Interviewer: What is the target?

Designer: A DUF306 domain-containing protein from an unclassified Chloroflexota bacterium, possibly just one domain of it.

Interviewer: And the site? We start from a 90-residue minibinder.

The target sequence is: MFWREDSDRIFVVYQSGTWQGFANTWRDGDPTYTCGTETTPPTPLRGFGKAWCSSTTVREGLGSALDLERGFDSTLQDFERGIILRMDTGTIYLLFADGKWSKR

The starting binder is: QSALEDVYNYDRLSPENQRLVRTLFRYLARVAREGPDVPVPDAFRPAPGTPAAAAVARGERIPLFQEKGRFHLPIFAGQREIFEDELRRR

Structure prediction before any mutation:
């Protein structure tokens, strides 16, 4: 699950090969969402915590958090059929408009 | 076409999306061989209303991956295979 700062949107990619995007609805002053027992690493924070706690689809598709969020600088291209994202690792992700994704 | 060997979930993509994948990686292979001046395929033209689209309209040659973005990424157990390279950096 990742958040793009400049658009304030959250994206969830699943091992099944589907993805979804939605607006982040968590705001400063909102409660910390703690829908699960303590984990290592801890329950995801802020908008990630809200999304993970509020959706059975997200929770079941993602399972437990492995780590706290990290920031990444990436490059991207919006195009008619979706989004191409190149992570700073060199991996290229394609998020297609039909709700499927791929990577290489 | 050898670029397809490592494409995640390729067989479950629509034929149209499979063609986009092939087109993208053919272009990237050409860029690696010939340099960045290779024309971007029409299928990957920048979305209207973006700075890249305006630059192309002025006649500028804009390679892919010009727009920068800041992302925040918590990785989940169900995403290990998806983000394996990002996990190795942690």
């Amino acid at each position: 699950m990742f958040w793009r700062e400049d658009s304030d949107r959250i994206f969830v990619v699943y091992q099944s090969g589907t993805w979804q995007g939605f607006a982040n609805t968590w705001r400063d002053g909102d409660p910390t969402y703690t829908c699960g027992t303590e984990t290592t690493p801890p329950t995801p924070l802020r908008g990630f915590g809200k999304a993970w706690c509020s959706s059975t689809t997200v929770r079941e598709g993602l399972g437990s958090a492995l780590d706290l969020e990290r920031g990444f600088d990436s490059t991207l291209q919006d195009f008619e059929r979706g989004i191409i994202l190149r992570m700073d690792t060199g991996t290229i992700y394609l998020l297609f408009a039909d709700g499927k994704w791929s990577k290489r | 076409q050898s670029a397809l060997e490592d494409v995640y979930n390729y067989d479950r993509l629509s034929p149209e999306n499979q063609r986009l994948v092939r087109t993208l990686f053919r272009y990237l292979a050409r860029v690696a061989r010939e340099g960045p001046d290779v024309p971007v395929p029409d299928a990957f033209r920048p979305a209207p209303g973006t700075p890249a689209a305006a630059a192309v309209a002025r006649g500028e040659r804009i390679p892919l991956f010009q727009e920068k973005g800041r992302f925040h990424l918590p990785i989940f157990a169900g995403q290990r295979e998806i983000f394996e390279d990002e996990l190795r950096r942690r």

Designer: The site is a broad surface of strands and loops. A binder strand pairs with the target's backbone, while helices and loops cover hydrophobic patches nearby. All structures here are modelled, so every effect on binding is a prediction, not a measurement.

Interviewer: Each trial edits the parent, the best binder so far. With Leu73 to Val and Glu81 to Gln, is weaker binding predicted?

Designer: No, comparable binding is predicted, so the parent stays. In the binder's strand, the smaller Val73 still meets the target's Phe2 and Phe72. Gln81 keeps glutamate's hydrogen bonds to target Gln15 and Lys103, which suggests the charge is dispensable.

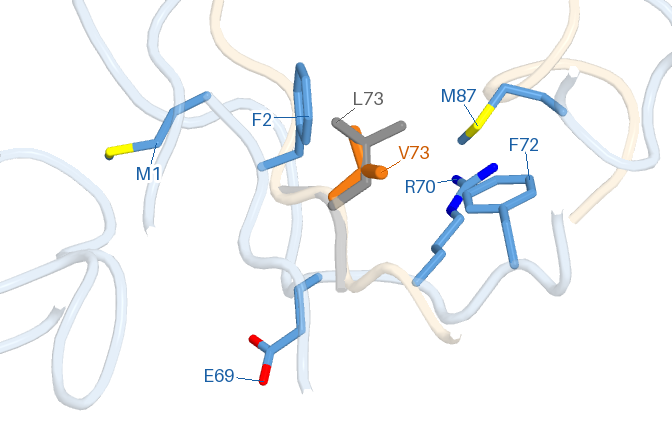
Leu73 to Val near target Phe2 and Phe72, with the old side chain gray, the new one orange and target residues blue. Dashes in these pictures mark polar contacts in a single prediction; only those that persist from model to model count as bonds in the text.

Interviewer: Are Glu16 to Asp and Glu86 to Leu harmful or helpful?

Designer: Neither, by prediction. The shorter Asp16 loses a salt bridge to target Arg81. Leu86 still touches target Phe72 and Thr89 but cannot hydrogen-bond to Thr89 or Tyr93. These polar links seem to matter little.

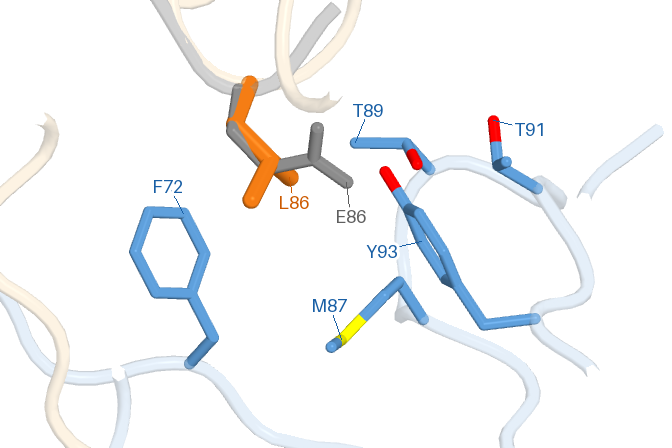
Glu86 to Leu beside target Phe72, Thr89 and Tyr93.

Interviewer: Ala77 to Tyr with Ile82 to Tyr: better, worse or a tie?

Designer: A predicted tie. In a binder loop, Tyr77 keeps the backbone bond to target Ser64 but loses the one to Leu62. Tyr82 fills isoleucine's place against target Val13, Tyr14 and Trp101, trading a bond to Tyr93 for bonds to the Val13 and Gln15 backbone.

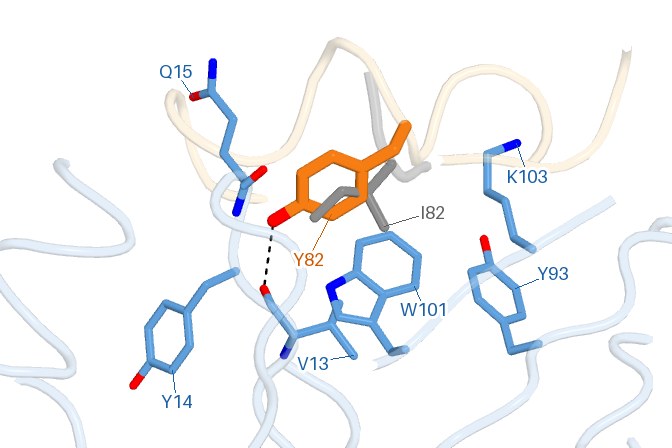
Ile82 to Tyr among target Val13, Gln15 and Trp101.

Interviewer: Weaker or stronger with Tyr8 to Glu and Glu67 to Asp?

Designer: Stronger in the model, and this becomes the parent. Glu8 gives up hydrogen bonds to target Gln15 and Ser102 but forms a salt bridge with Lys103. Asp67 keeps its backbone pairing with target Leu76. It loses a salt bridge to Arg4, but also withdraws from the acidic Asp6 and Asp78. Better charge matching at either position could explain the gain.

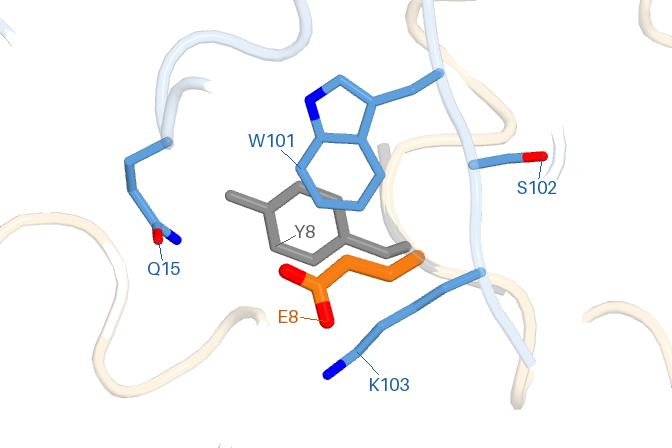
Tyr8 to Glu beside target Trp101 and Lys103.

Interviewer: Are Glu16 to Tyr and Phe76 to Leu favourable or unfavourable?

Designer: Unfavourable, the prediction says, so both are dropped. Tyr16 touches target Arg81 without the salt bridge. Phe76 sits in a hydrophobic hollow, where leucine no longer reaches target Trp52 or Ser64. Since losing that bridge was tolerated earlier, I suspect the missing ring.

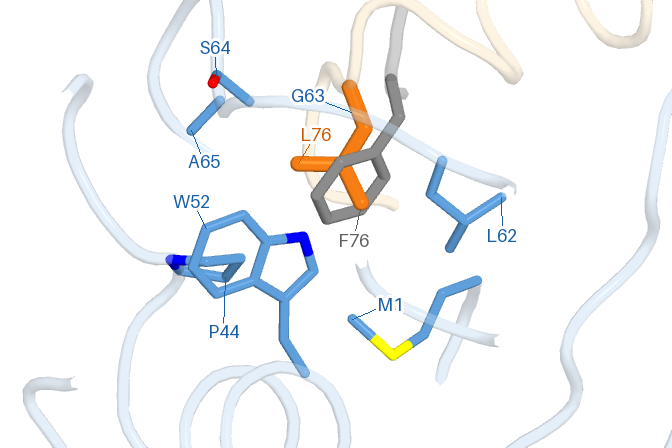
Phe76 to Leu among target Met1, Pro44, Trp52 and Leu62.

Interviewer: How would you characterise Leu64 to Gln with Gly69 to Pro?

Designer: Unfavourable: predicted binding suffers. Gln64 loses leucine's contact with target Gln77, and the binder's Phe65 slips from target Arg86 and Ile92. Pro69 still bonds to target Ser74, but its rigid ring may strain the strand. Either edit could be responsible.

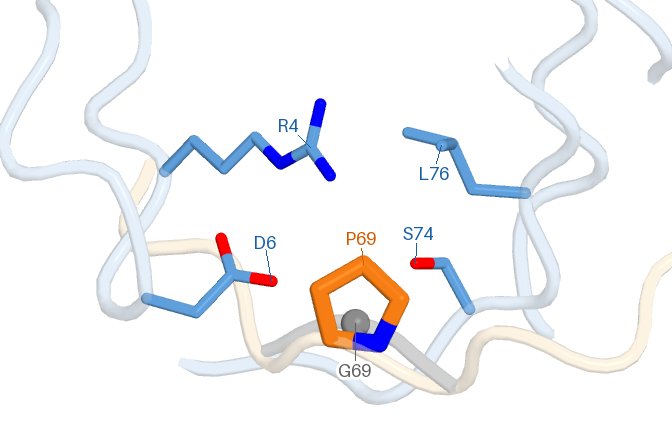
Gly69 to Pro near target Ser74 and Leu76.

Interviewer: Is weaker binding expected from Asn17 to Trp and Phe83 to Leu?

Designer: Yes, much weaker binding is expected. Trp17 keeps asparagine's contacts with target Phe96 and Asp98 and adds Arg81. Leu83, however, loses target Phe2 and Val13 and only grazes Tyr93, while the binder's Phe71 also leaves Phe2. A loosened aromatic cluster is plausible, though tryptophan's bulk may contribute.

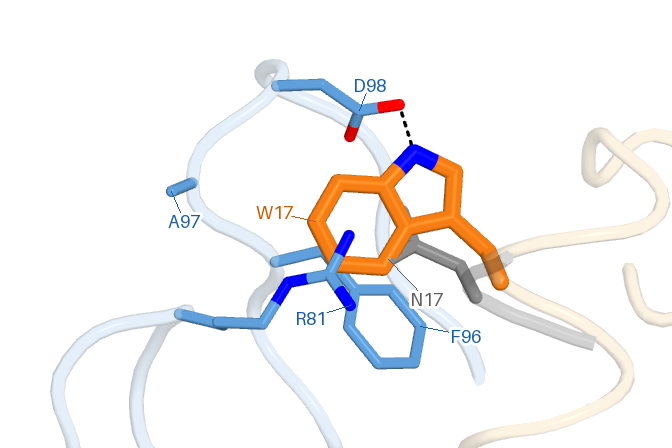
Asn17 to Trp beside target Arg81, Phe96 and Asp98.

Interviewer: Harmful or helpful: Leu73 to Ala with Phe76 to Leu?

Designer: Harmful, going by the model. Ala73 loses target Phe72, and Leu76 loses Pro44, Trp52 and Ser64. Both remove hydrophobic surface, and Leu76 again falls short of the tryptophan.

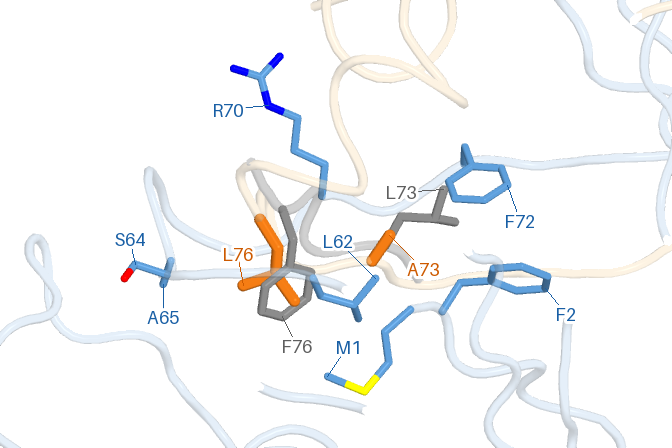
Leu73 to Ala and Phe76 to Leu, with target Phe2, Leu62 and Phe72.

Interviewer: Call Gly69 to Ala with Pro74 to Leu: better, worse or a tie?

Designer: Predicted better, and both edits carry forward. Ala69 keeps the pairing with target Ser74. Unlike proline, Leu74 has a backbone NH, and it now pairs with target Met1. Its side chain retains Phe48 and Glu69 and adds Pro44, Ala65 and Leu68. That looks the likelier source of the gain, though alanine may also steady the strand.

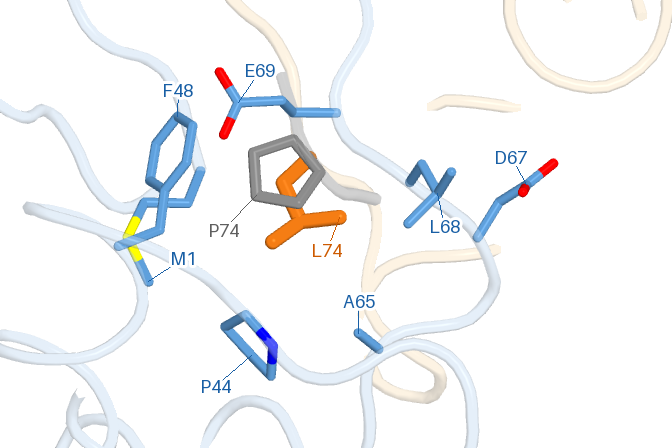
Pro74 to Leu among target Met1, Pro44, Phe48 and Leu68.

Interviewer: Is the binder weaker or stronger with Phe71 to Leu and Leu73 to Asp?

Designer: Far weaker, as modelled. Leu71 loses target Phe2. Asp73 gains a salt bridge to target Arg70 but puts a charge against Phe2 and Phe72. Shedding water there is probably costly, although the smaller Leu71 may share the blame.

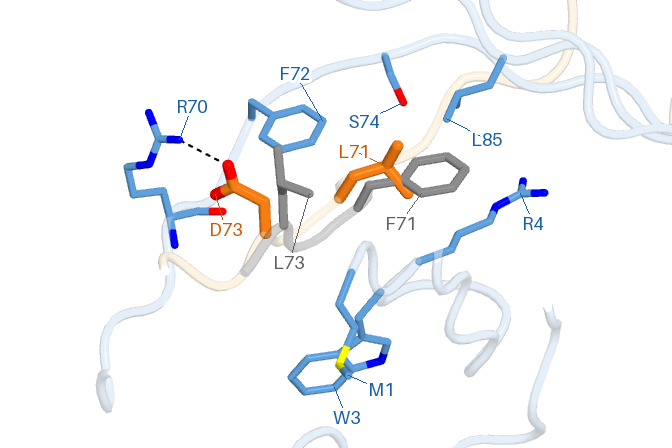
Phe71 to Leu and Leu73 to Asp near target Arg70, Phe72 and Leu85.

Interviewer: Favourable or unfavourable: Glu16 to Ala with Ala77 to Asp?

Designer: Neither; the prediction looks neutral. Ala16 gives up the bridge to target Arg81, again without evident cost. Asp77 preserves the backbone bonds to target Leu62 and Ser64 and adds contact with Leu66.

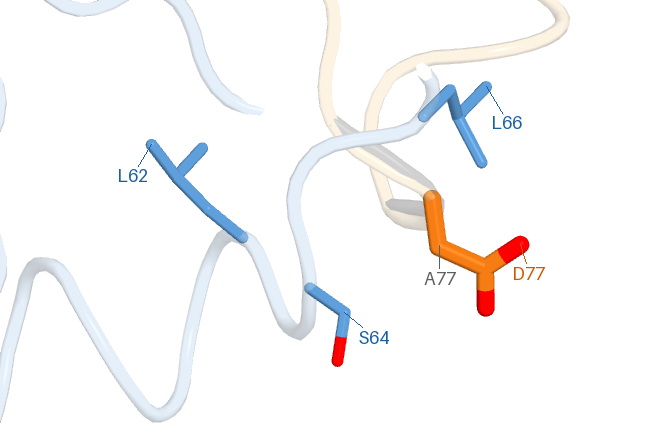
Ala77 to Asp beside target Leu62, Ser64 and Leu66.

Interviewer: What is the effect of Glu81 to Val and Ile82 to Val?

Designer: Neutral: predicted binding is about the same. In this binder helix, Val81 touches target Gln15 without hydrogen bonding, and Val82 loses Tyr14 but retains Val13 and Trp101. Both lose backbone bonds to target Lys103, which gains a possibly compensating salt bridge from the binder's Asp85.

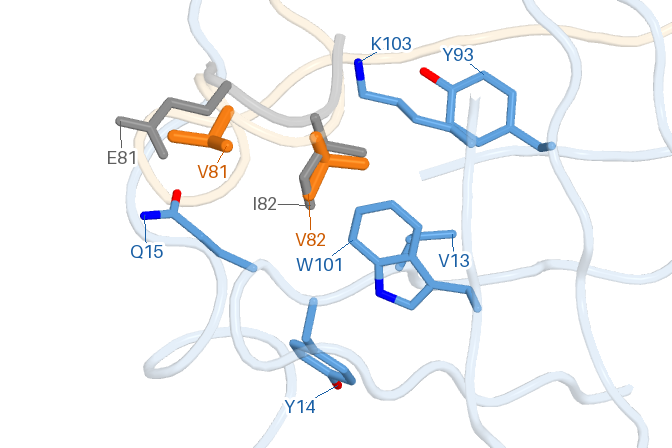
Glu81 to Val and Ile82 to Val near target Val13, Gln15 and Trp101.

Interviewer: With Arg12 to Tyr and Ile75 to Trp, is weaker binding predicted?

Designer: Yes, weaker binding is predicted. Arg12 hydrogen-bonds to the target backbone at Gln15 and Ser16. Tyr12 bonds to Trp101 instead, and the binder's Glu8 loses hold of target Lys103. Trp75 adds contact with target Leu66 and Asp67, so the disturbed loop is my suspect, though unproven.

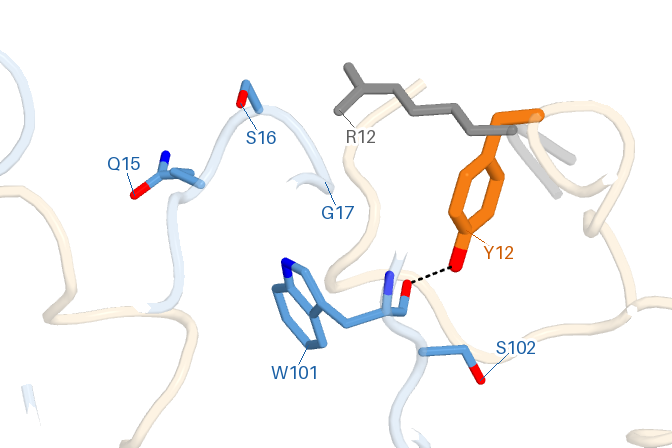
Arg12 to Tyr near target Gln15, Ser16 and Trp101.

Interviewer: Do Phe65 to Leu and Leu73 to Ala harm or help?

Designer: They are predicted to harm. Leu65 no longer reaches target Ile92. Ala73 still touches target Phe2 and Phe72 this time, but with little side chain to bury. Thinner packing at either spot could account for it.

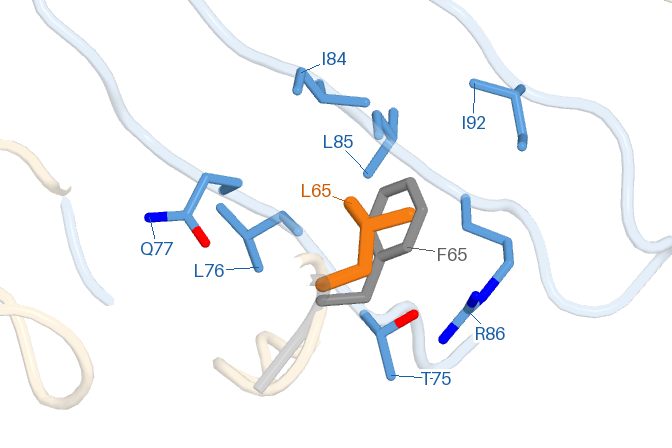
Phe65 to Leu among target Thr75, Ile84, Arg86 and Ile92.

Interviewer: Better, worse or a tie for Ala77 to Lys with Glu84 to Tyr?

Designer: A computed tie. Lys77 keeps the backbone bonds to target Leu62 and Ser64, as aspartate did, so charge seems unimportant there. Position 84 only brushes target Lys103, before and after.

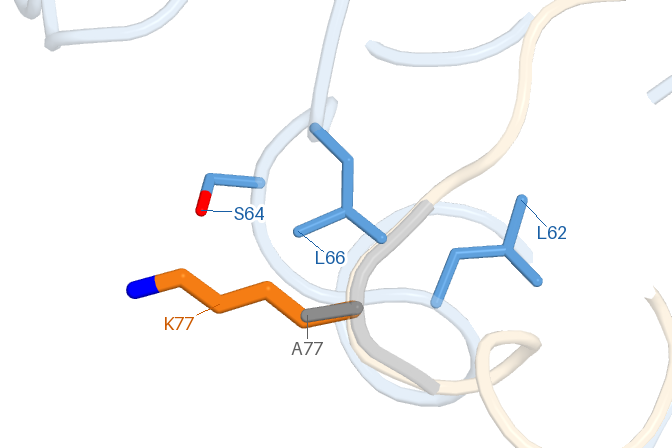
Ala77 to Lys beside target Leu62, Ser64 and Leu66.

Interviewer: Weaker or stronger with Val7 to Pro and Gln66 to Phe?

Designer: Stronger by prediction, making this the parent. Pro7 loses valine's contact with target Arg104, and Phe66, like glutamine, hardly meets the target, so their own contacts don't explain it. Proline may shape the loop: binder Glu8 and Asn9 gain hydrogen bonds to target Ser102, Gly17 and Trp101, although Glu8's bridge to Lys103 goes.

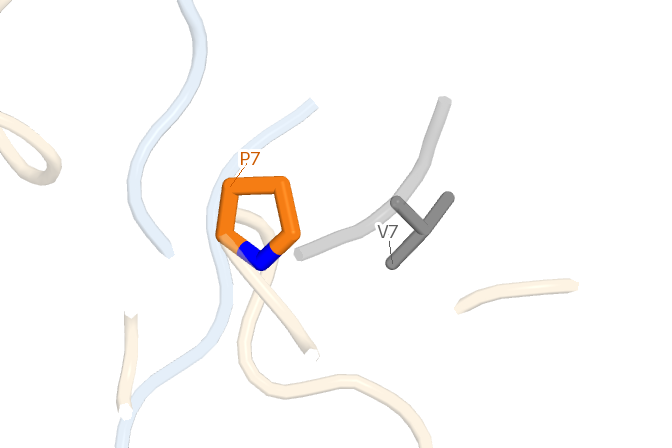
Val7 to Pro, with the old binder laid onto the new pose and no target residue close enough to draw.

Interviewer: Are Leu64 to Met and Arg90 to Ala favourable or unfavourable?

Designer: They look neutral in the model. Met64 is hydrophobic like leucine and keeps the contact with target Gln77. Ala90 loses a salt bridge to target Asp67, which may count for little at the binder's tip.

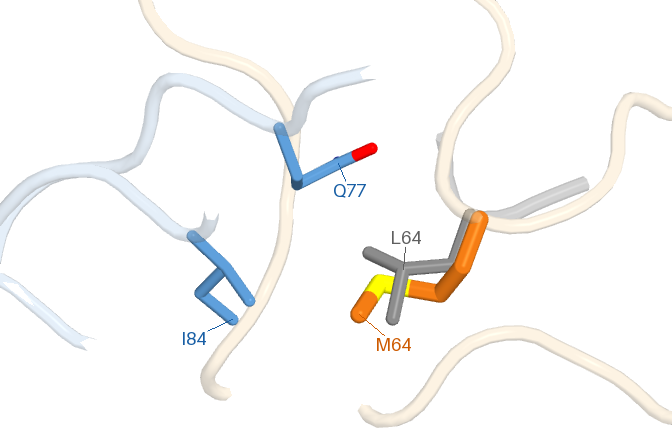
Leu64 to Met near target Gln77 and Ile84.

Interviewer: Characterise Ala77 to Pro with Glu84 to Tyr.

Designer: Strongly unfavourable: predicted binding suffers badly. Pro77 touches target Leu66 but loses the backbone bonds to Leu62 and Ser64. Tyr84 stays peripheral and was tolerated alongside Lys77, which points to proline, with its missing NH and restricted backbone.

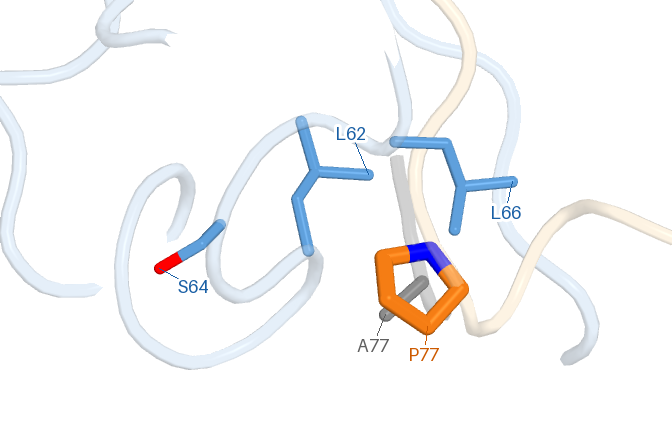
Ala77 to Pro beside target Leu62, Ser64 and Leu66.

Interviewer: Is weaker binding expected from Leu74 to Met and Glu84 to Asn?

Designer: No, comparable binding is expected, and the parent stays. Met74 keeps the pairing with target Met1 and most of leucine's contacts, exchanging Leu68 for Pro42. Asn84 adds a hydrogen bond to target Lys103 without evident benefit.

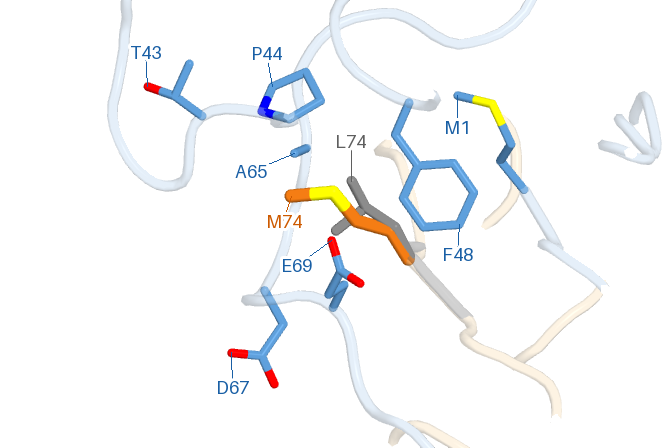
Leu74 to Met among target Met1, Pro44 and Phe48.

Interviewer: Which design comes out best overall?

Designer: The one carrying Val7 to Pro, Tyr8 to Glu, Gln66 to Phe, Glu67 to Asp, Gly69 to Ala and Pro74 to Leu. It is predicted to bind far better than the start, with a confidently modelled interface.

Its sequence is: QSALEDPENYDRLSPENQRLVRTLFRYLARVAREGPDVPVPDAFRPAPGTPAAAAVARGERIPLFFDKARFHLLIFAGQREIFEDELRRR

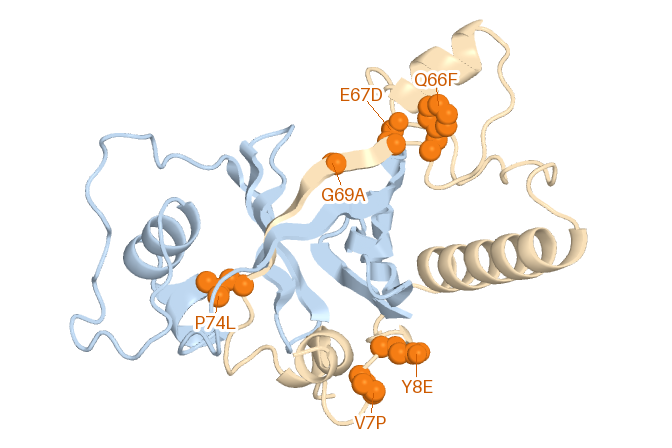
The final complex, with the target pale blue, the binder pale orange and side chains that differ from the start as orange spheres.

Interviewer: So what does this target want from a binder?

Designer: The edits came in pairs, so individual preferences are inferences. The predictions favour unbroken backbone pairing along binder positions 67 to 74, continued by the loop through 78. They favour phenylalanine at 65, 71, 76 and 83, leucine or valine at 73, and leucine or methionine at 64 and 74. The binder's Pro7, Glu8 and Arg12 suit the loop facing the target's Gln15 and Trp101 to Arg104, while aspartate suits position 67 and alanine 69.

Binder positions 16, 81, 82, 84, 86 and 90 look tolerant, as does 77 apart from proline. The predictions argue against proline at 69, 74 or 77, shrinking the aromatic anchors, and burying a charge at 73, even in return for a salt bridge.